Scientist: What surface does the binder cover on this target, the phosphate ABC transporter substrate-binding protein from Sterolibacterium?

Colleague: A largely helical patch with an adjoining loop and strand, where aromatic and aliphatic side chains lie among polar ones. Every structure and binding effect we discuss is computed, not measured.

Scientist: The target sequence is: MKKLVSAISLCLALSLCHASAWSATDLVIIVNPASGVERISRDEVTAIFMGRTKKLPSGITALPIDQVASNRDKARFYAELINKELSEINSYWARLIFSGQASPPRQADTVAEVIEIVSSNKGAIGYVPRSAATKQVRVALDLSQ

The starting design, a 76-residue minibinder, is: DPADLLRRLVAFVERLARRLRELGNEEGYRDGVEVLAYARRVLARHERGEASDEDREEAEDAMYDFIYEWAQEVAQ

Predicted starting complex, target first:
Amino acid sequence: MKKLVSAISLCLALSLCHASAWSATDLVIIVNPASGVERISRDEVTAIFMGRTKKLPSGITALPIDQVASNRDKARFYAELINKELSEINSYWARLIFSGQASPPRQADTVAEVIEIVSSNKGAIGYVPRSAATKQVRVALDLSQ
Amino acid sequence: DPADLLRRLVAFVERLARRLRELGNEEGYRDGVEVLAYARRVLARHERGEASDEDREEAEDAMYDFIYEWAQEVAQ
Repeated sequence: MKKLVSAISLCLALSLCHASAWSATDLVIIVNPASGVERISRDEVTAIFMGRTKKLPSGITALPIDQVASNRDKARFYAELINKELSEINSYWARLIFSGQASPPRQADTVAEVIEIVSSNKGAIGYVPRSAATKQVRVALDLSQ
Repeated sequence: DPADLLRRLVAFVERLARRLRELGNEEGYRDGVEVLAYARRVLARHERGEASDEDREEAEDAMYDFIYEWAQEVAQ
């Protein structure tokens, strides 16, 4: 009994260490296959989505595609990317709009729309669950890693 | 004056709400009228010395929320 309980506790601890490795719903950054971008860093994604940089690393004008707030992926994206709540992101953009400095990224209503925009625009960059990425787009970063 | 930011935000939201009305966006206009009424009550309390910093910050946040939601509707 006592030996069996100890072995179970150790197995549960090891399972917890590996449980967060990756999942099929992990958010990935997608780009157009003709964008000239194969990989992109978290810092580059942040700079683009927060309006600090207007170009992809390839030099093509960036078109960041955000999701609507009703999609849970949006809150996950900003939490995983820069550890911010959506209210903080909204305040950031409202301040830039008020000061005339920038406009927020274009929003897509659905994951399918994100795929459509990214597949048809060389400069488009978006985020979707890994399971939703099709061969029409290129995965340039996995946010879980 | 600690209410200067809120006054500037109110002026911006007034212009934004007017543009929404001109474009026929009745939902945005009505939302703007509501949030402006709230912010103006906070400014009135501020002028009487009756508004806390938290009161003004909450009104500022309401102004920013309106701007984020509606500003792109009038940008084009």

How do they meet?

Colleague: In the binder's first helix, Leu9 and Phe12 rest against target Phe98. In its third helix, Tyr64 covers target Ala94, Arg95 and Phe98, while Ile67 meets Ala94, Ile97 and Phe98. Binder Tyr68 hydrogen-bonds to target Lys74 and Gln107 and lies against Asn90, Trp93 and Pro104. Binder Ala71 touches target Ile97, and binder Gln72 touches Pro104. Each mutant is compared with the parent, the best design up to that point.

Scientist: What is the expected effect of the binder substitutions Arg8Lys, Leu9Val, Phe12Leu and Tyr64His together?

Colleague: They are expected to diminish binding greatly. All four original residues touch target Phe98, Arg8 only marginally, and the mutant has no reliable placement. Smaller side chains may leave that ring poorly covered, but no single substitution can be blamed.

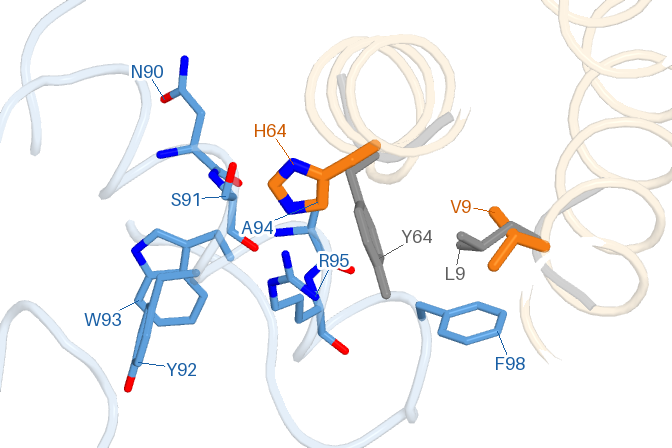
Tyr64His and Leu9Val overlaid on the parent's pose near target Ala94, Arg95 and Phe98, with old side chains gray, new ones orange and target residues blue. In every panel, a dashed line is a polar contact in that particular model; the text counts only contacts that most of the models share.

Scientist: How would you classify Arg8Trp, Phe12Trp, Tyr68Asn and Gln72Asp for affinity?

Colleague: Detrimental, the prediction says, and no dependable pose emerges. The mutant puts bulky rings where the first helix meets target Phe98, and shortens the two side chains that reach target Pro104. Either could disturb the fit.

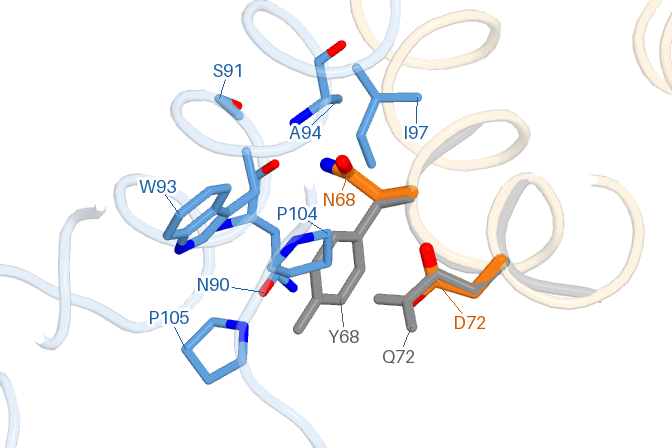
Tyr68Asn and Gln72Asp overlaid on the parent's pose near target Asn90, Trp93 and Pro104.

Scientist: What is your verdict on Tyr68Asn alone?

Colleague: A major predicted hindrance. Tyrosine lays its ring against target Trp93 and extends its hydroxyl toward Lys74 and Gln107. Asparagine can form hydrogen bonds too, but probably lacks the reach and the broad face for this site, and the binder's position becomes uncertain.

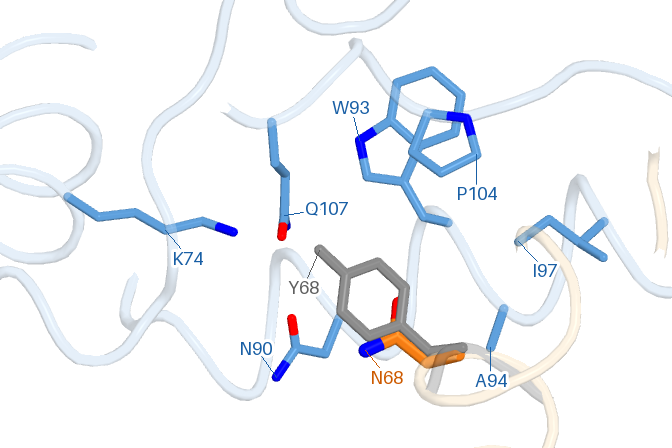
Tyr68Asn with target Lys74, Trp93, Pro104 and Gln107.

Scientist: Does Arg8Trp by itself strengthen binding?

Colleague: No, predicted binding gets much weaker, with no trustworthy pose. Arg8 only grazes target Phe98, so its contacts don't explain this. Arg8Trp and Tyr68Asn each fare worse alone than the four-substitution mutant containing both, so these effects don't simply add up.

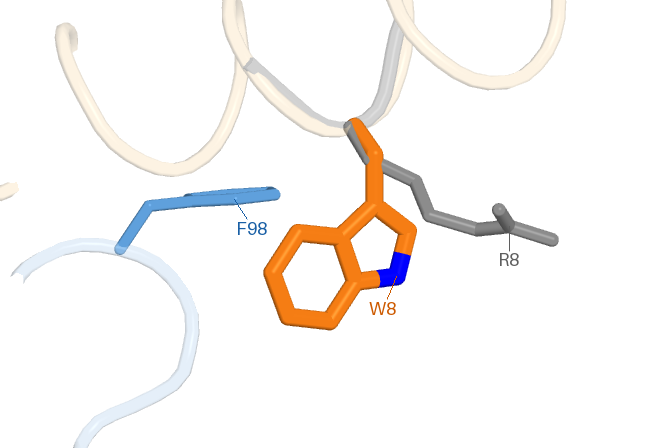
Arg8Trp overlaid on the parent's pose beside target Phe98.

Scientist: Is the Leu5Tyr mutant expected to keep, gain or lose binding?

Colleague: It is expected to gain, and it becomes the parent. Leu5, in the first helix, hardly reaches target Phe98, whereas the longer tyrosine settles against it. An added aromatic contact is a plausible reason for the gain. Binder Tyr64 also changes partners, leaving Phe98 and picking up target Ser91.

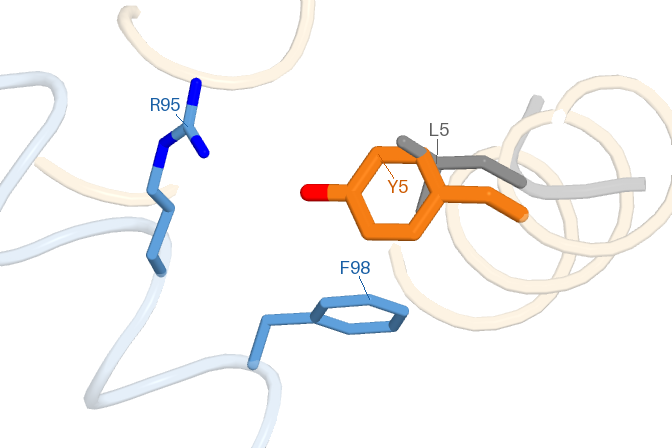
Leu5Tyr with target Arg95 and Phe98.

Scientist: How would you describe the impact of Tyr64Phe on this parent?

Colleague: Negative, by the prediction, so Tyr64 stays. Phenylalanine keeps target Ala94 and Arg95, but trades Ser91 for Phe98. The missing hydroxyl may suit the polar edge by Ser91 less well, though no hydrogen bond is seen there to confirm that.

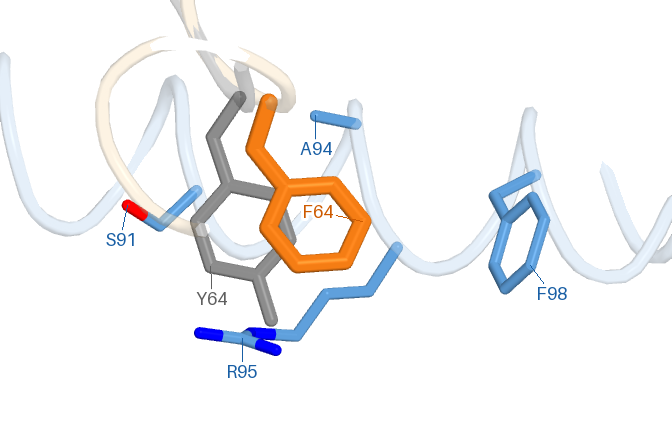
Tyr64Phe with target Ser91, Ala94, Arg95 and Phe98.

Scientist: What should we expect from Leu9Trp, Asp61Thr, Tyr64Gln and Asp65Leu?

Colleague: A steep drop in modelled binding, and no well-defined complex. In the parent's third helix, Asp61 just brushes target Ser91 and Asp65 brushes Asn90. The mutant removes both charges, takes the ring off target Ala94 and may crowd Phe98 with tryptophan. Their separate effects are unknown.

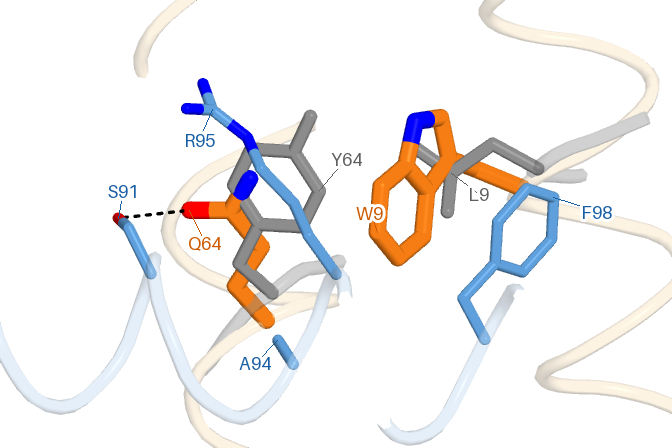
Tyr64Gln and Leu9Trp with target Ser91, Ala94, Arg95 and Phe98.

Scientist: Is Phe12Ile enhancing, neutral or detrimental?

Colleague: Strongly detrimental to predicted affinity. Binder Phe12 sits against target Phe98, and with isoleucine no convincing pose remains. Hydrophobicity alone seems insufficient: a shorter, branched side chain probably cannot replace the ring's flat face.

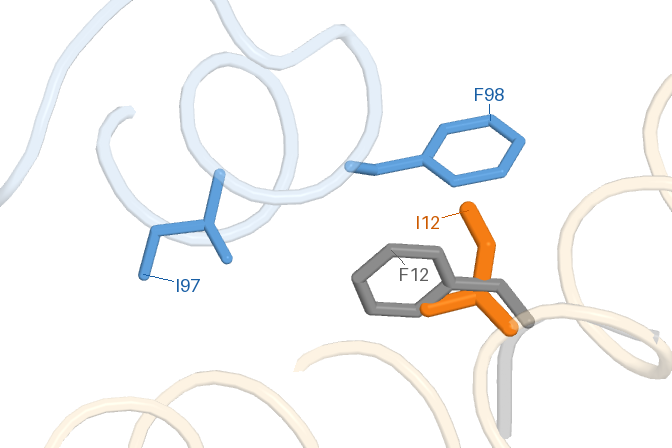
Phe12Ile overlaid on the parent's pose near target Ile97 and Phe98.

Scientist: Is Tyr68Leu a help, a hindrance or neither?

Colleague: A severe hindrance in the calculations, leaving the placement unresolved. Leucine could offer target Trp93 a nonpolar surface, but its side chain cannot hydrogen-bond to Lys74 or Gln107. With asparagine also faring badly, I infer that this site wants a ring and a polar tip together.

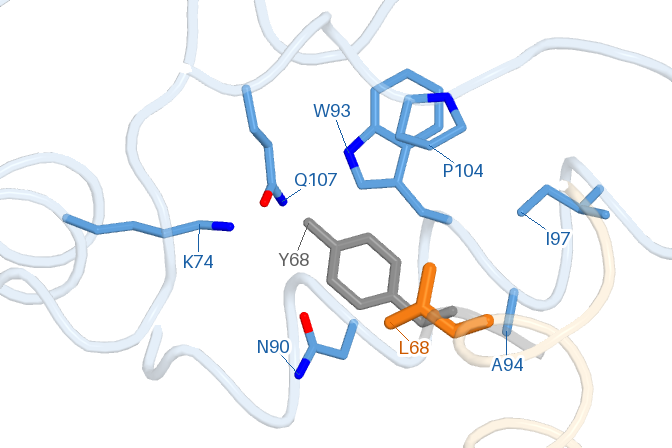
Tyr68Leu with target Lys74, Asn90, Trp93 and Gln107.

Scientist: Does Leu9Arg make the binder hold more tightly?

Colleague: No, computed binding is far weaker, and the binder finds no clear position. Leu9 is part of the nonpolar cluster around target Phe98. Arginine brings a charge that would presumably be costly to bury there.

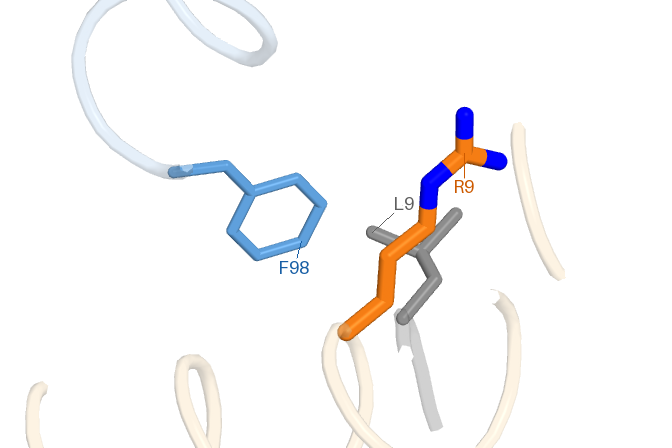
Leu9Arg beside target Phe98.

Scientist: Would a mutant with Phe12Leu, Tyr64His, Ile67Thr and Tyr68Phe keep, gain or lose binding?

Colleague: It is predicted to lose a great deal, and its pose is unreliable. It reduces the nonpolar surface facing target Ala94, Ile97 and Phe98, and removes the hydroxyl directed toward Lys74 and Gln107. With so much changed, we can't tell what that hydroxyl alone is worth.

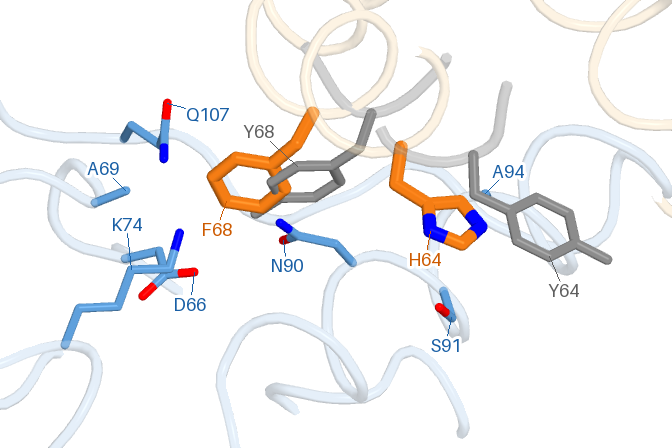
Tyr68Phe and Tyr64His with target Lys74, Asn90, Ser91, Ala94 and Gln107.

Scientist: What impact does Gln72Met have?

Colleague: Most likely a negligible one on predicted binding, so the parent stays. Methionine keeps glutamine's contact with target Pro104 and adds Ser103. This position lies at the rim, against a loop, where a little extra contact apparently counts for little.

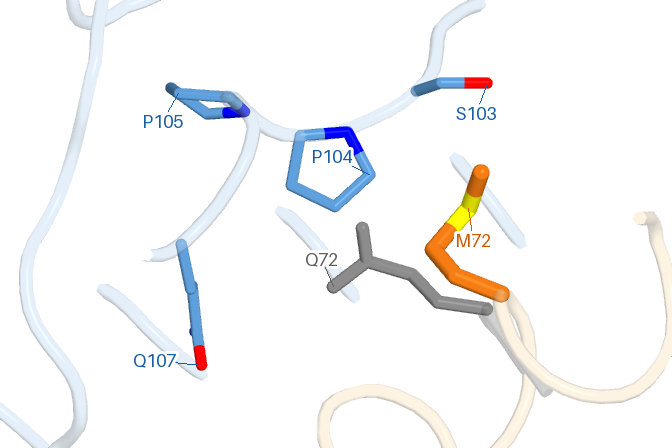
Gln72Met with target Ser103, Pro104, Pro105 and Gln107.

Scientist: What effect is expected from Leu9Asn, Phe12Ile, Tyr64Phe and Tyr68Trp?

Colleague: Binding is expected to fall sharply, with no credible arrangement of the two proteins. Phe12Ile and Tyr64Phe are each unfavorable alone in this parent. Asparagine adds polarity beside target Phe98, and tryptophan reshapes the ring facing target Trp93, but neither is assessed separately.

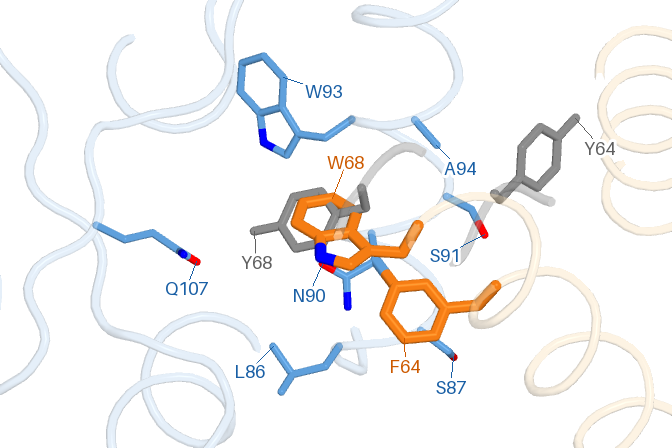
Tyr68Trp and Tyr64Phe with target Asn90, Ser91, Trp93, Ala94 and Gln107.

Scientist: How would you classify Leu16Trp, Tyr64Phe, Ala71Tyr and Gln72Arg?

Colleague: Strongly enhancing for predicted affinity, and this mutant becomes the parent. Leu16, in the first helix, has no lasting target contact, but tryptophan reaches target Ile97. Tyr71 keeps alanine's contact with Ile97 and extends to Pro104, while Arg72 leaves Pro104 and only skims target Gln107. Phe64 again exchanges target Ser91 for Phe98, and binder Asp61 gains a salt bridge with target Arg95.

Scientist: But Tyr64Phe is unfavorable alone.

Colleague: Yes, so either its new neighbors change its effect or the other substitutions outweigh it. Larger rings plausibly fill spare room around target Ile97 and Pro104, but the credit belongs to the set.

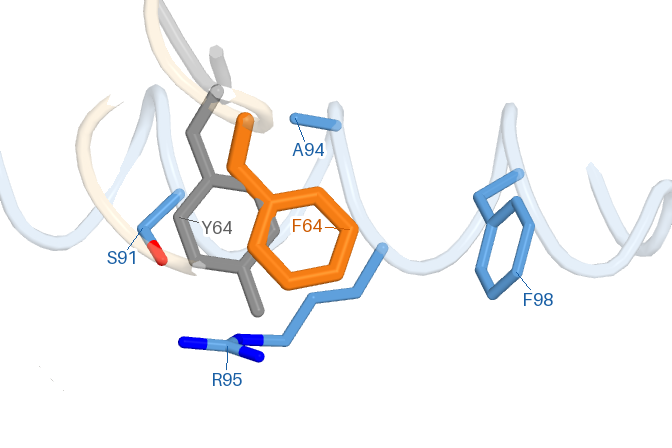
Tyr64Phe with target Ser91, Ala94, Arg95 and Phe98.

Scientist: What is your verdict on Arg8Ser, Phe64Asp, Ile67Leu and Tyr71Leu?

Colleague: A large hindrance to modelled binding, with no settled pose. Aspartate replaces the ring covering target Ala94, Arg95 and Phe98 with a small charged group. The leucines reshape the surface facing target Ile97, and serine alters a marginal contact with Phe98. Lost nonpolar packing is a reasonable guess, though the cause isn't isolated.

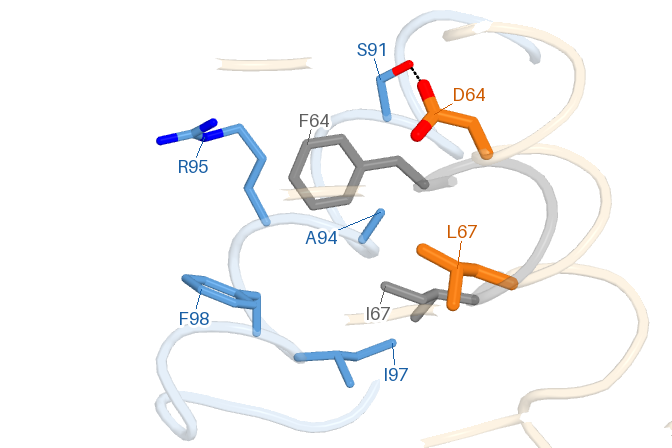
Phe64Asp and Ile67Leu with target Ala94, Arg95, Ile97 and Phe98.

Scientist: Does Ile67Glu strengthen binding?

Colleague: No, it is predicted to weaken it drastically, and the binder can't be placed with confidence. Ile67 lies against target Ala94 and Ile97 in the middle of the patch. A carboxylate there would probably shed water without finding a partner for its charge.

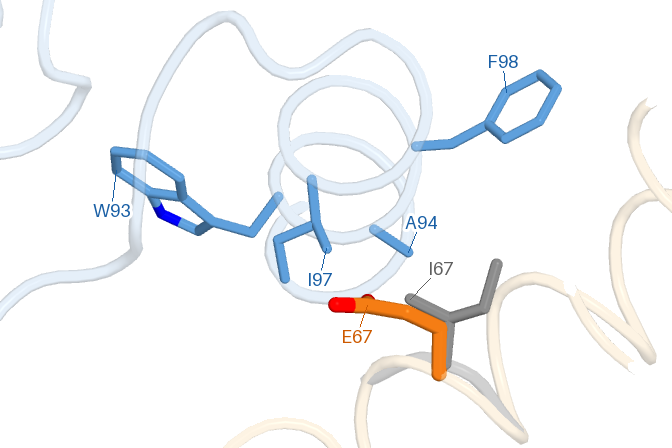
Ile67Glu overlaid on the parent's pose near target Trp93, Ala94, Ile97 and Phe98.

Scientist: Which design is best overall?

Colleague: The one carrying Leu5Tyr, Leu16Trp, Tyr64Phe, Ala71Tyr and Gln72Arg. Its predicted binding is far better than the starting design's, and its interface is modelled with confidence. Its sequence is: DPADYLRRLVAFVERWARRLRELGNEEGYRDGVEVLAYARRVLARHERGEASDEDREEAEDAMFDFIYEWYREVAQ

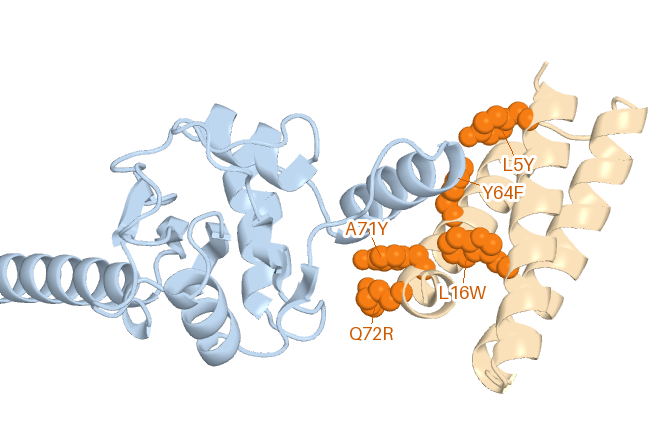
The whole final complex, with the target pale blue, the binder pale orange and side chains that differ from the start as orange spheres.

Scientist: So what does this target want from a binder?

Colleague: The predictions favor nonpolar, largely aromatic cover over target Phe98, supplied by binder Tyr5, Leu9, Phe12 and Phe64. Position 64 does best with a ring, though the choice of tyrosine or phenylalanine may depend on its neighbors. They favor binder Ile67 against target Ala94 and Ile97, and Tyr68 against Asn90 and Trp93, with hydrogen bonds to Lys74 and Gln107. As part of one set, they also favor binder Trp16 and Tyr71 around target Ile97, accompanied by the salt bridge from binder Asp61 to target Arg95. Binder position 72 appears more tolerant.

They argue against charge at binder positions 9 and 67, against replacing the rings at 12 and 68 with smaller side chains, and against tryptophan at 8.